Target, magnesium-dependent phosphatase-1 from a CUG-Ser1 clade yeast: MSNNSAYPTAVVFDLDYTLWPCWCDTHISPPLKSLSHNQVVDSSGTKLSFYPHVESIILELVASNVTIIAASRTATPQVAKKLLTLLHINNKSAIHYFDALEWGQGSKTKHIKLAAKQLGLLKELEQGEFILFDDELRNRDVASVNCHFVHVPNESLGLTKTIFDKGLQSWRGKQNKQKGNSQTSDVYNDYYRT

Starting design, an 88-residue minibinder: SKYDERADIIKKVKMILAFVAQNQGNLLALLRASPKGRQLIDDMEDVLSEFIRAVAKNPTPENRELIKQAKQALFEAKKVQKELDKLQ

Predicted complex (target, then binder):
């Protein structure tokens, strides 16, 4: 039984500096126009595309039946949604690949719990079946709701295939230890800490 | 409700803008030295983001300028957050 090919039930992506190289609330001046399937422009002439590896990563997750979630604290969710609508993955609007979009202030833990509840995946979240890719280290606190955190450290490169593969392997290693080390129920739950 | 939450947010934004202006060019150093600096910058980001989300949909001439200033302050706050994160 090989776990080296396992995928989580869900992957959560931050947007700004994870999937595209900007903060869309501060650097983008609507309205947006499509220049091509892979490029949009704002009213000030600022051009934006996904980072180069994003398309292949999302298509890999789709092929593996992974639930895909966006979670962003952006002050302008309408801009982020429009970017996802105008940019394309495999000749389809990128927004169609996301099973949930979570917005607003507050912690990524709140966003992830809301998405899991909406999608009926709370049990899978508790089982460690979620990974978050995010450029901000402050969001490491998602480990408190059993979400595996993977840092996207380079604003110039964003989410790369290398970061994605290492994050997936790190998650697989964590899941293998849980299966190999214990057959007894482990009370690993943030709920008991309150 | 007797009280207007939008007016309260605008007041908080104006206070943040004054604070940023008073500490222009020195904000990172000030907040890095403060034991609560990370919490302060996170709170500023939250207030500025809430204002932009809540008010920018119905701009007036006064609000248009305030929105521009809030976005610039939010940009500076995000830069400071990024630099503080690098110190971990």
């Amino acid at each position: 039984m090989s776990n080296n090919s396992a995928y989580p039930t869900a992957v959560v992506f931050d947007l700004d500096y994870t999937l595209w190289p900007c903060w869309c609330d501060t650097h983008i001046s609507p309205p947006l126009k499509s220049l091509s399937h892979n490029q949009v422009v704002d009213s000030s002439g600022t051009k934006l595309s996904f980072y180069p590896h994003v398309e292949s990563i999302i298509l890999e997750l789709v092929a593996s039946n992974v639930t895909i979630i966006a979670a962003s604290r952006t002050a302008t969710p309408q801009v982020a949604k429009k970017l996802l609508t105008l940019l394309h993955i495999n000749n389809k609007s990128a927004i169609h690949y996301f099973d949930a979009l979570e917005w607003g202030q507050g912690s990524k833990t709140k966003h992830i719990k809301l998405a899991a509840k909406q999608l009926g995946l709370l049990k899978e979240l508790e089982q460690g079946e979620f990974i978050l890719f995010d450029d901000e280290l402050r969001n490491r606190d998602v480990a408190s709701v059993n979400c595996h955190f993977v840092h996207v450290p380079n604003e110039s490169l964003g989410l790369t295939k290398t970061i994605f593969d290492k994050g997936l392997q790190s998650w697989r290693g964590k899941q293998n230890k849980q299966k190999g080390n214990s057959q007894t129920s482990d009370v690993y739950n943030d709920y008991y800490r309150t | 409700s007797k009280y207007d939450e939008r007016a309260d947010i605008i007041k908080k934004v104006k206070m943040i803008l004054a604070f940023v202006a008073q500490n222009q060019g020195n904000l990172l150093a000030l907040l890095r030295a403060s034991p609560k600096g990370r919490q302060l910058i996170d709170d500023m980001e939250d207030v500025l983001s809430e204002f932009i989300r809540a008010v920018a949909k119905n701009p007036t001439p006064e609000n248009r300028e305030l929105i521009k200033q809030a976005k610039q302050a939010l940009f500076e706050a995000k830069k400071v957050q990024k630099e503080l994160d690098k110190l971990q």

The target's site includes aromatic Tyr17 and Trp23, a helical stretch from Asp25 to His27, loops around Ala75 and Gln105, and charged residues such as Arg138 and Glu155. The binder meets it with helices 3 and 4. All structures and binding changes here are computed, and none is confirmed by measurement. Each variant is compared with the parent, the best design so far.

On helix 3, the binder's Arg53 hydrogen-bonds to the target's Gln105 and Thr74 backbone and rests against Gly104. Which way does Arg53 to Gln shift affinity?

Result: Neither way; predicted affinity holds. Gln53 gives up those contacts and lies against the target's Pro77, while the binder's Gln81 reaches Arg138, which may compensate.

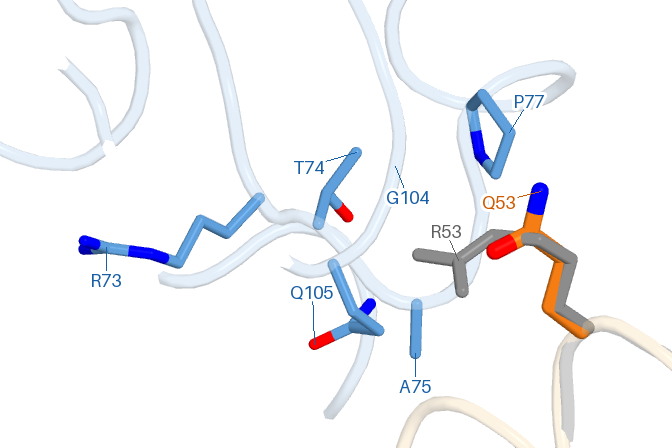
Arg53 to Gln near the target's Thr74, Pro77 and Gln105, with the old side chain gray, the new one orange and target residues blue. In every panel, a dashed line is a polar contact in that particular model; the text counts only contacts that most of the models share.

On helix 4, the binder's Leu74 touches the target's Thr26, while Lys78 lies against Trp23 and forms a salt bridge with Asp25. Would Leu74 to Phe plus Lys78 to Arg make the complex more or less stable?

Result: Much less stable, by prediction. No reliable binding arrangement emerges. Both replacements are larger and may crowd the interface, but this variant cannot separate their effects.

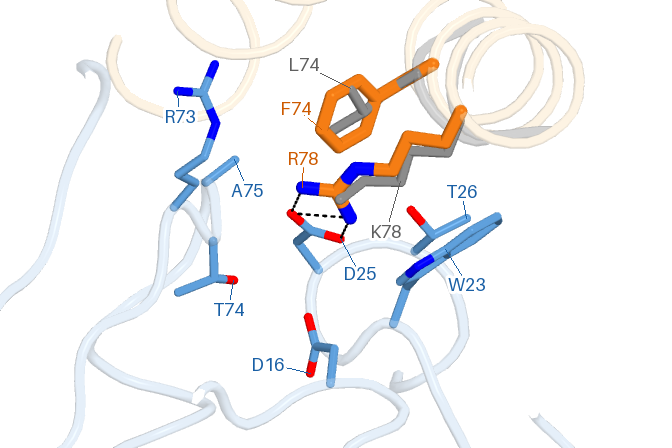
Leu74 to Phe and Lys78 to Arg near the target's Trp23, Asp25 and Thr26.

What is the expected outcome of Lys78 to Ser, at the binder position contacting the target's Trp23 and Asp25?

Result: Probably far weaker binding. The model cannot place the binder with confidence. Serine presumably lacks both the length to cover the tryptophan ring and the charge to pair with aspartate.

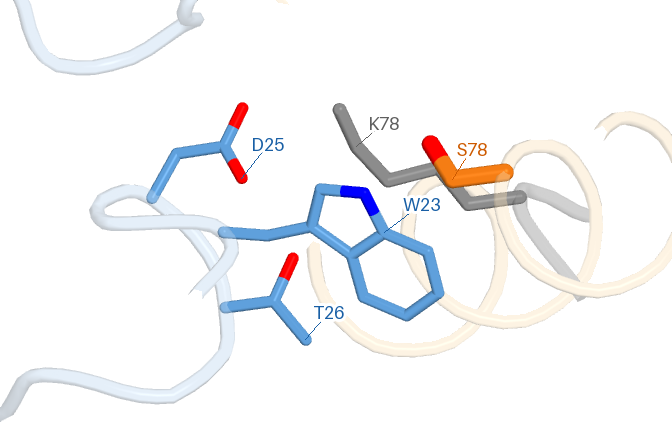
Lys78 to Ser near the target's Trp23, Asp25 and Thr26.

True or false: Arg53 to His with Lys78 to Phe, replacing the binder's links to the target's Thr74, Gln105 and Asp25, changes binding very little.

Result: False; predicted binding deteriorates sharply, and the docking becomes uncertain. Phenylalanine cannot form a salt bridge, though either mutation could contribute.

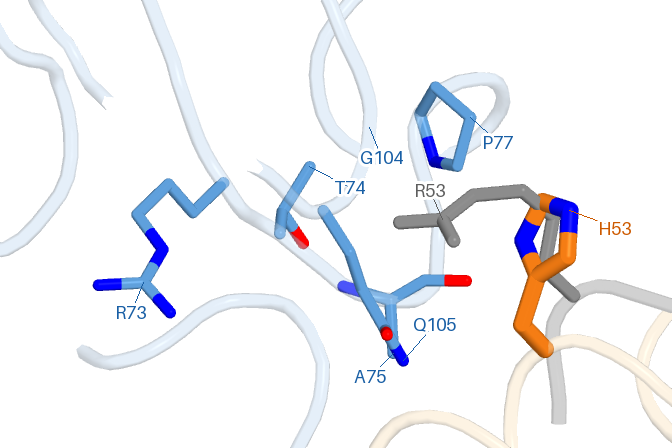
Arg53 to His, one of the two mutations, near the target's Thr74, Gly104 and Gln105.

The binder's Arg38, on helix 3, sits near the target's Arg138, which is also positive. In which direction does Arg38 to Tyr move affinity?

Result: Neither; affinity is likely unchanged. Tyr38 makes no lasting target contact, and removing the like charge brings no evident gain, suggesting the repulsion is mild.

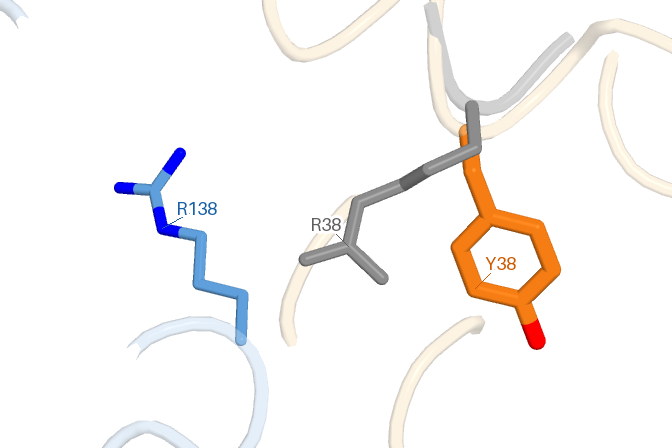
Arg38 to Tyr near the target's Arg138.

The binder's Ile52, also on helix 3, nestles against the target's Ala75. Would Ile52 to Ala leave the complex more or less stable?

Result: Far less stable in the model, which finds no dependable fit. A lone methyl group probably cannot fill the space that isoleucine occupies against this loop.

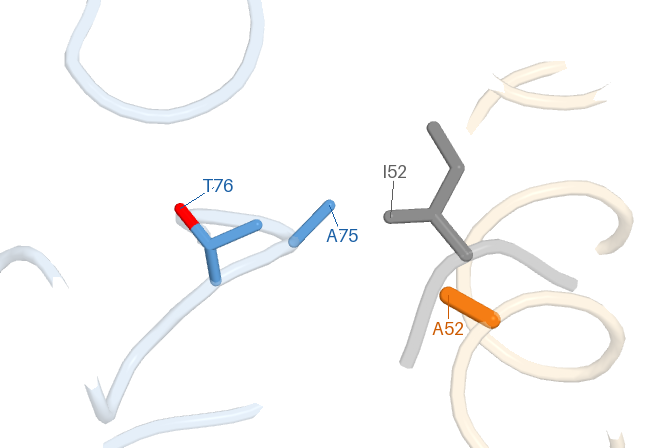
Ile52 to Ala, overlaid on the parent's pose, near the target's Ala75 and Thr76.

What should we expect from Arg53 to His alone, where the binder's arginine meets the target's Thr74, Gly104 and Gln105?

Result: Probably unchanged binding. His53 hydrogen-bonds to the target's Ala75 backbone and touches Ala75 and Pro77, apparently an adequate trade. This points to Phe78 as the likelier problem in the earlier pair.

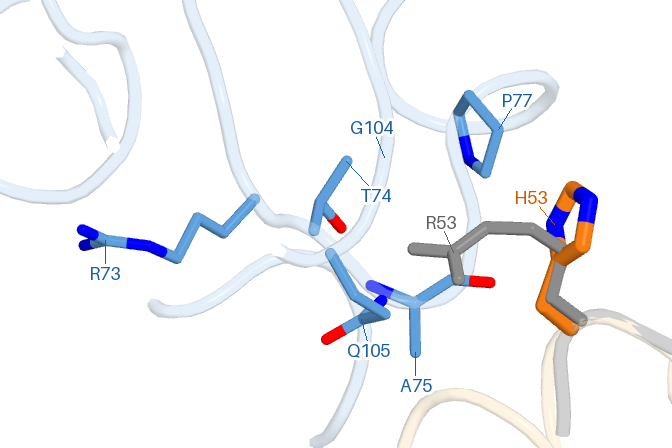
Arg53 to His near the target's Thr74, Ala75, Pro77 and Gln105.

On helix 3, the binder's Glu45 forms a salt bridge with the target's Arg138. True or false: Glu45 to Tyr makes little difference to binding.

Result: True, as computed. Tyr45 only grazes the target's Arg73 and Arg138. The bridge seems dispensable, perhaps because the binder's Asp42 also pairs with Arg138.

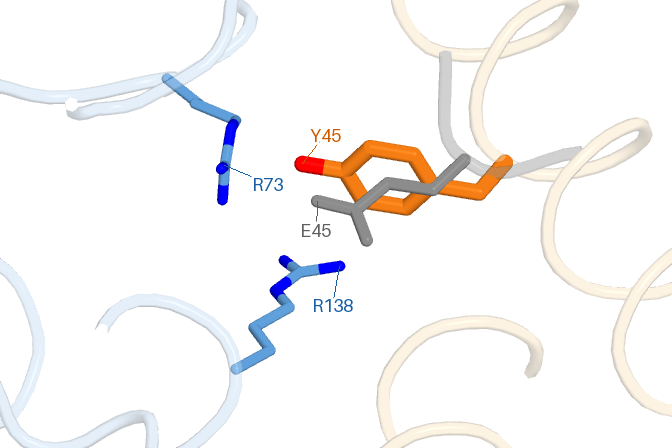
Glu45 to Tyr near the target's Arg73 and Arg138.

Along helix 3, the binder's Asp46 hydrogen-bonds with the target's Gln105 through a backbone atom, and Ser49 touches Ala75. Which way do Asp46 to Thr and Ser49 to Leu together push affinity?

Result: Downward; affinity likely drops steeply, with no trustworthy pose. Leucine may be too large beside the target's Ala75, but the mutations are not separated here.

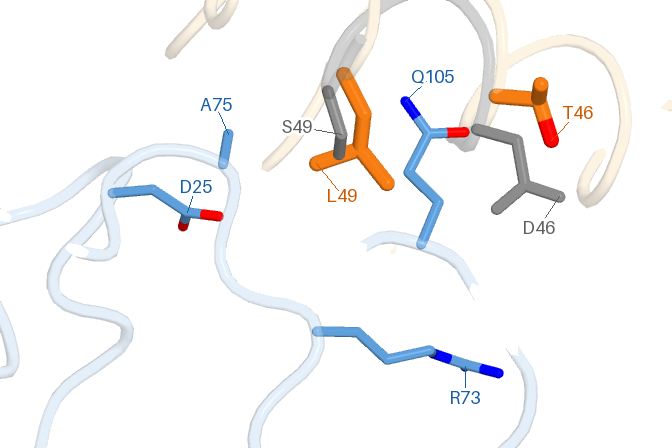
Asp46 to Thr and Ser49 to Leu near the target's Arg73, Ala75 and Gln105.

Would Lys78 to Glu, at the binder position facing the target's Trp23 and Asp25, stabilize or destabilize the complex?

Result: It is predicted to destabilize it greatly, leaving the binder's placement unresolved. Glutamate would turn the attraction to Asp25 into repulsion.

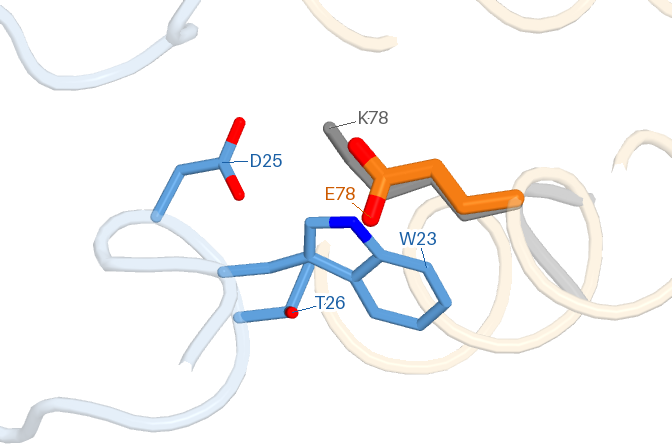
Lys78 to Glu, overlaid on the parent's pose, near the target's Trp23, Asp25 and Thr26.

What is the expected outcome of Ser49 to Tyr, where the binder's serine touches the target's Ala75?

Result: Probably much poorer binding. No convincing complex forms. Both variants with a bulky residue at position 49 fare badly, which suggests a tight space.

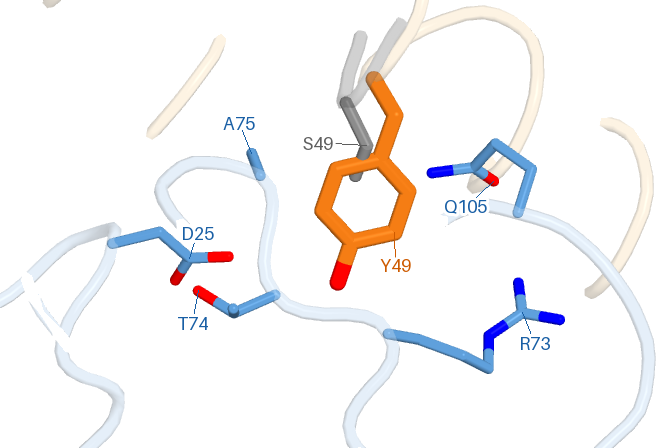
Ser49 to Tyr near the target's Arg73, Ala75 and Gln105.

The binder's Asp46 contacts the target's Gln105, and Lys79, on helix 4, leans on Trp23. True or false: Asp46 to Leu with Lys79 to Leu hardly alters binding.

Result: True, by prediction. Leu46 rests against Gln105 and Leu79 against Trp23, so nonpolar contact seems sufficient. This tolerance at position 46 adds to the suspicion that Leu49 causes the earlier pair's drop.

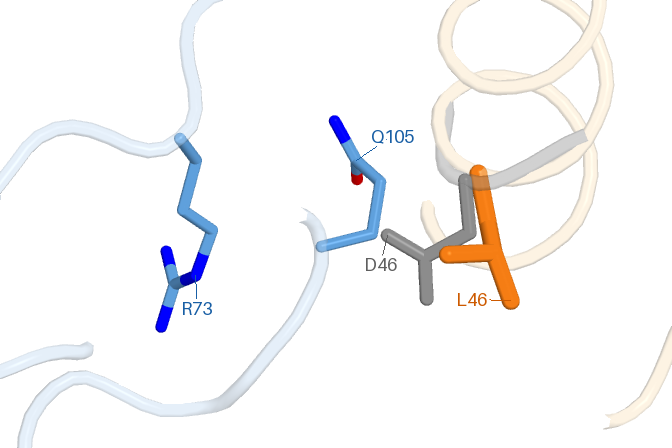
Asp46 to Leu, one of the two mutations, near the target's Arg73 and Gln105.

On helix 4, the binder's Lys82 touches the target's Trp23 and Glu155 and forms salt bridges with Asp135 and Glu155. In which direction does Lys82 to Arg shift affinity?

Result: Upward; affinity likely rises, and this variant becomes the parent. Arg82 loses the Asp135 bridge but keeps the other contacts and adds the target's Tyr17. Its flat, charged guanidinium group plausibly suits this mix of aromatic and acidic neighbors.

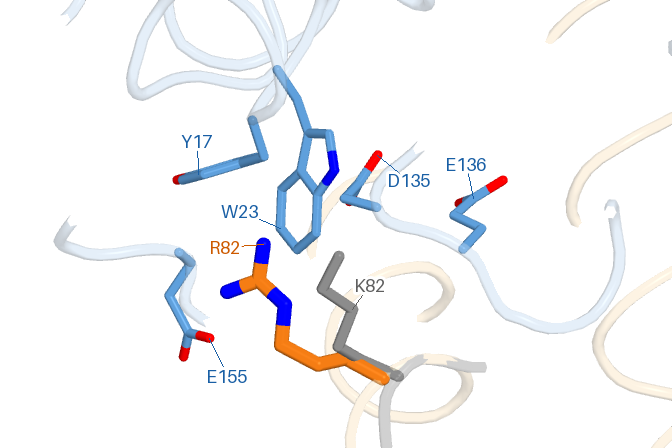
Lys82 to Arg near the target's Tyr17, Trp23, Asp135 and Glu155.

The binder's Lys78 still contacts the target's Trp23 and Asp25. Would Lys78 to Arg alone make the complex more or less stable?

Result: About equally stable in the model, so lysine stays. Arg78 preserves both interactions, suggesting that length and positive charge are what count. Phe74 now looks the likelier problem in the earlier pair, although the parent differs.

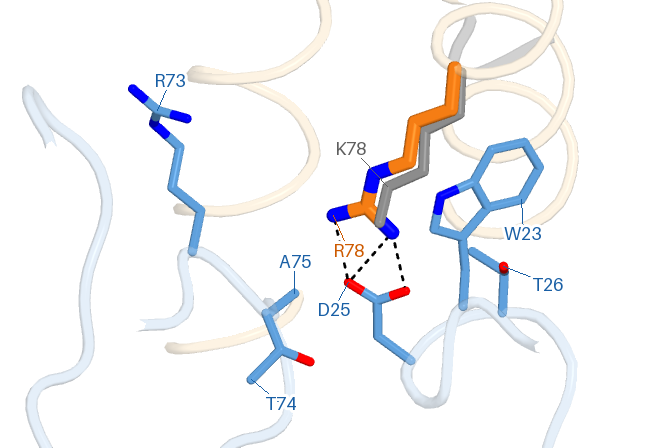
Lys78 to Arg near the target's Trp23, Asp25 and Thr26.

In this parent, the binder's Arg53 hydrogen-bonds to the target's Gln105 and the backbones of Arg73 and Thr74, and lies against Gly104 and Gln105. What should we expect from Arg53 to Lys?

Result: Probably diminished binding. Lys53 touches only the target's Pro77, so keeping the charge does not keep the hydrogen bonds. Gln53 loses them without penalty in the earlier parent, so contacts alone do not explain the drop.

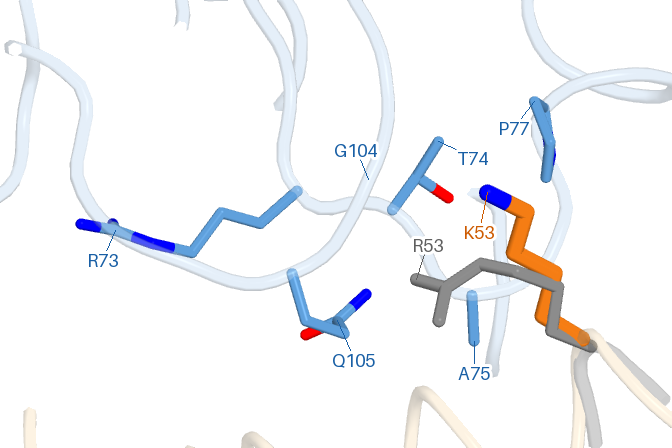
Arg53 to Lys near the target's Arg73, Thr74, Pro77 and Gln105.

The binder's Glu45 pairs with the target's Arg138, and Phe75, on helix 4, sits against Trp23, Thr26 and His27. True or false: Glu45 to Gln with Phe75 to His changes binding very little.

Result: False; predicted binding improves, and both mutations enter the parent. His75 keeps the ring contacts and adds a hydrogen bond to Thr26. Gln45 merely brushes Arg138, which the binder's Asp42 and Gln81 now lie against. A polar ring may suit this partly polar patch, but neither mutation can be credited alone.

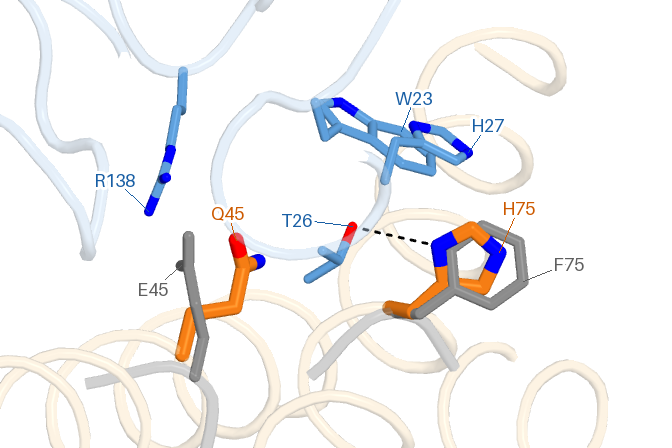
Glu45 to Gln and Phe75 to His near the target's Trp23, Thr26, His27 and Arg138.

The binder's Ile9, on helix 1, and Leu28, on helix 2, make no sustained target contact. Which way do Ile9 to Leu and Leu28 to Phe move affinity?

Result: Neither way; affinity is likely unchanged. Both replacements also stay off the interface, which probably explains why.

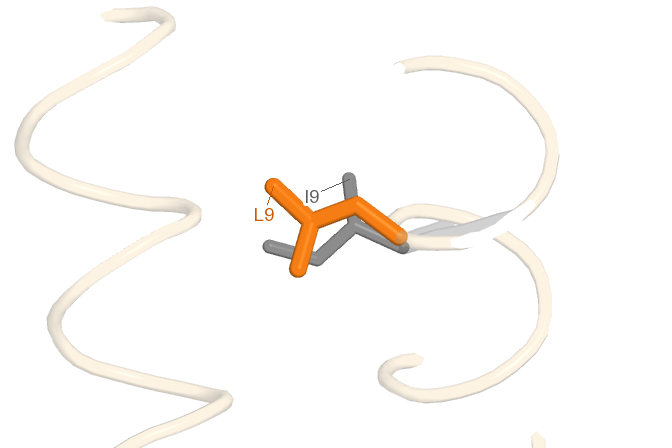
Ile9 to Leu, with no target residue near enough to draw.

The binder's Arg53 meets the target's Thr74, Gly104 and Gln105, while Lys79 touches Trp23. Would Arg53 to Gln with Lys79 to Glu make the complex more or less stable?

Result: About equally stable, as computed, so the parent stands. Gln53 keeps the Thr74 backbone bond and touches the target's Ala75 and Pro77. Glu79 still rests on Trp23, suggesting that charge matters little there.

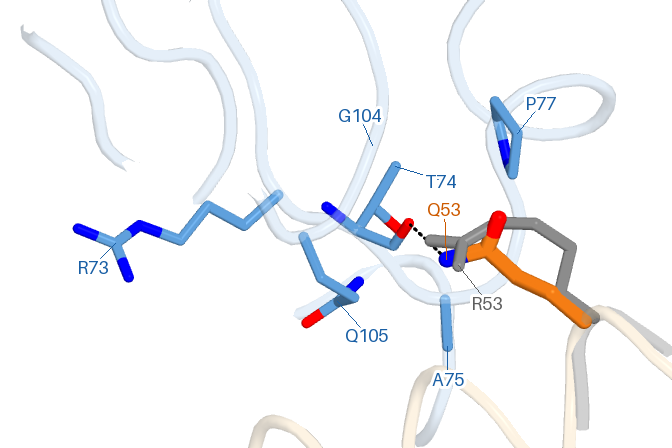
Arg53 to Gln, one of the two mutations, near the target's Thr74, Ala75 and Pro77.

The best design carries Glu45 to Gln, Phe75 to His and Lys82 to Arg. It has a confidently modelled interface and is predicted to bind far better than the start.

Final sequence: SKYDERADIIKKVKMILAFVAQNQGNLLALLRASPKGRQLIDDMQDVLSEFIRAVAKNPTPENRELIKQAKQALHEAKKVQRELDKLQ

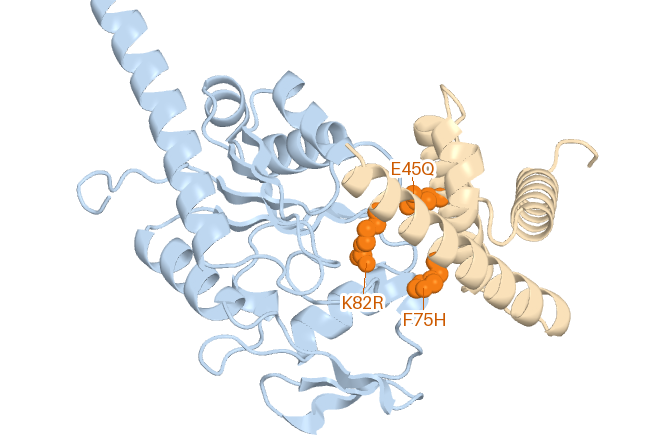
The final complex, with the target pale blue, the binder pale orange and side chains differing from the start as orange spheres.

On helix 4, the predictions favor a long, positive side chain at binder position 78, spanning the target's Trp23 and Asp25. They also favor arginine at 82 against Tyr17, Trp23 and Glu155, leucine at 74 against Thr26, and a ring at 75, where histidine is tested only alongside Gln45.

On helix 3, they favor small Ser49 and larger, nonpolar Ile52 against the target's Ala75. Position 53 accepts arginine, glutamine or histidine, while 38, 45, 46 and helix 4's 79 appear forgiving. The binder's Asp42, Gln81, Asp85, Lys86 and Gln88 add polar contacts around the target's Arg138 and Glu155, though none is tested by mutation.

The predictions argue against a short or acidic residue at 78, bulk at 49, trimming 52 to alanine and lysine at 53. On the weaker evidence of paired mutations, they also disfavor phenylalanine at 74 or 78.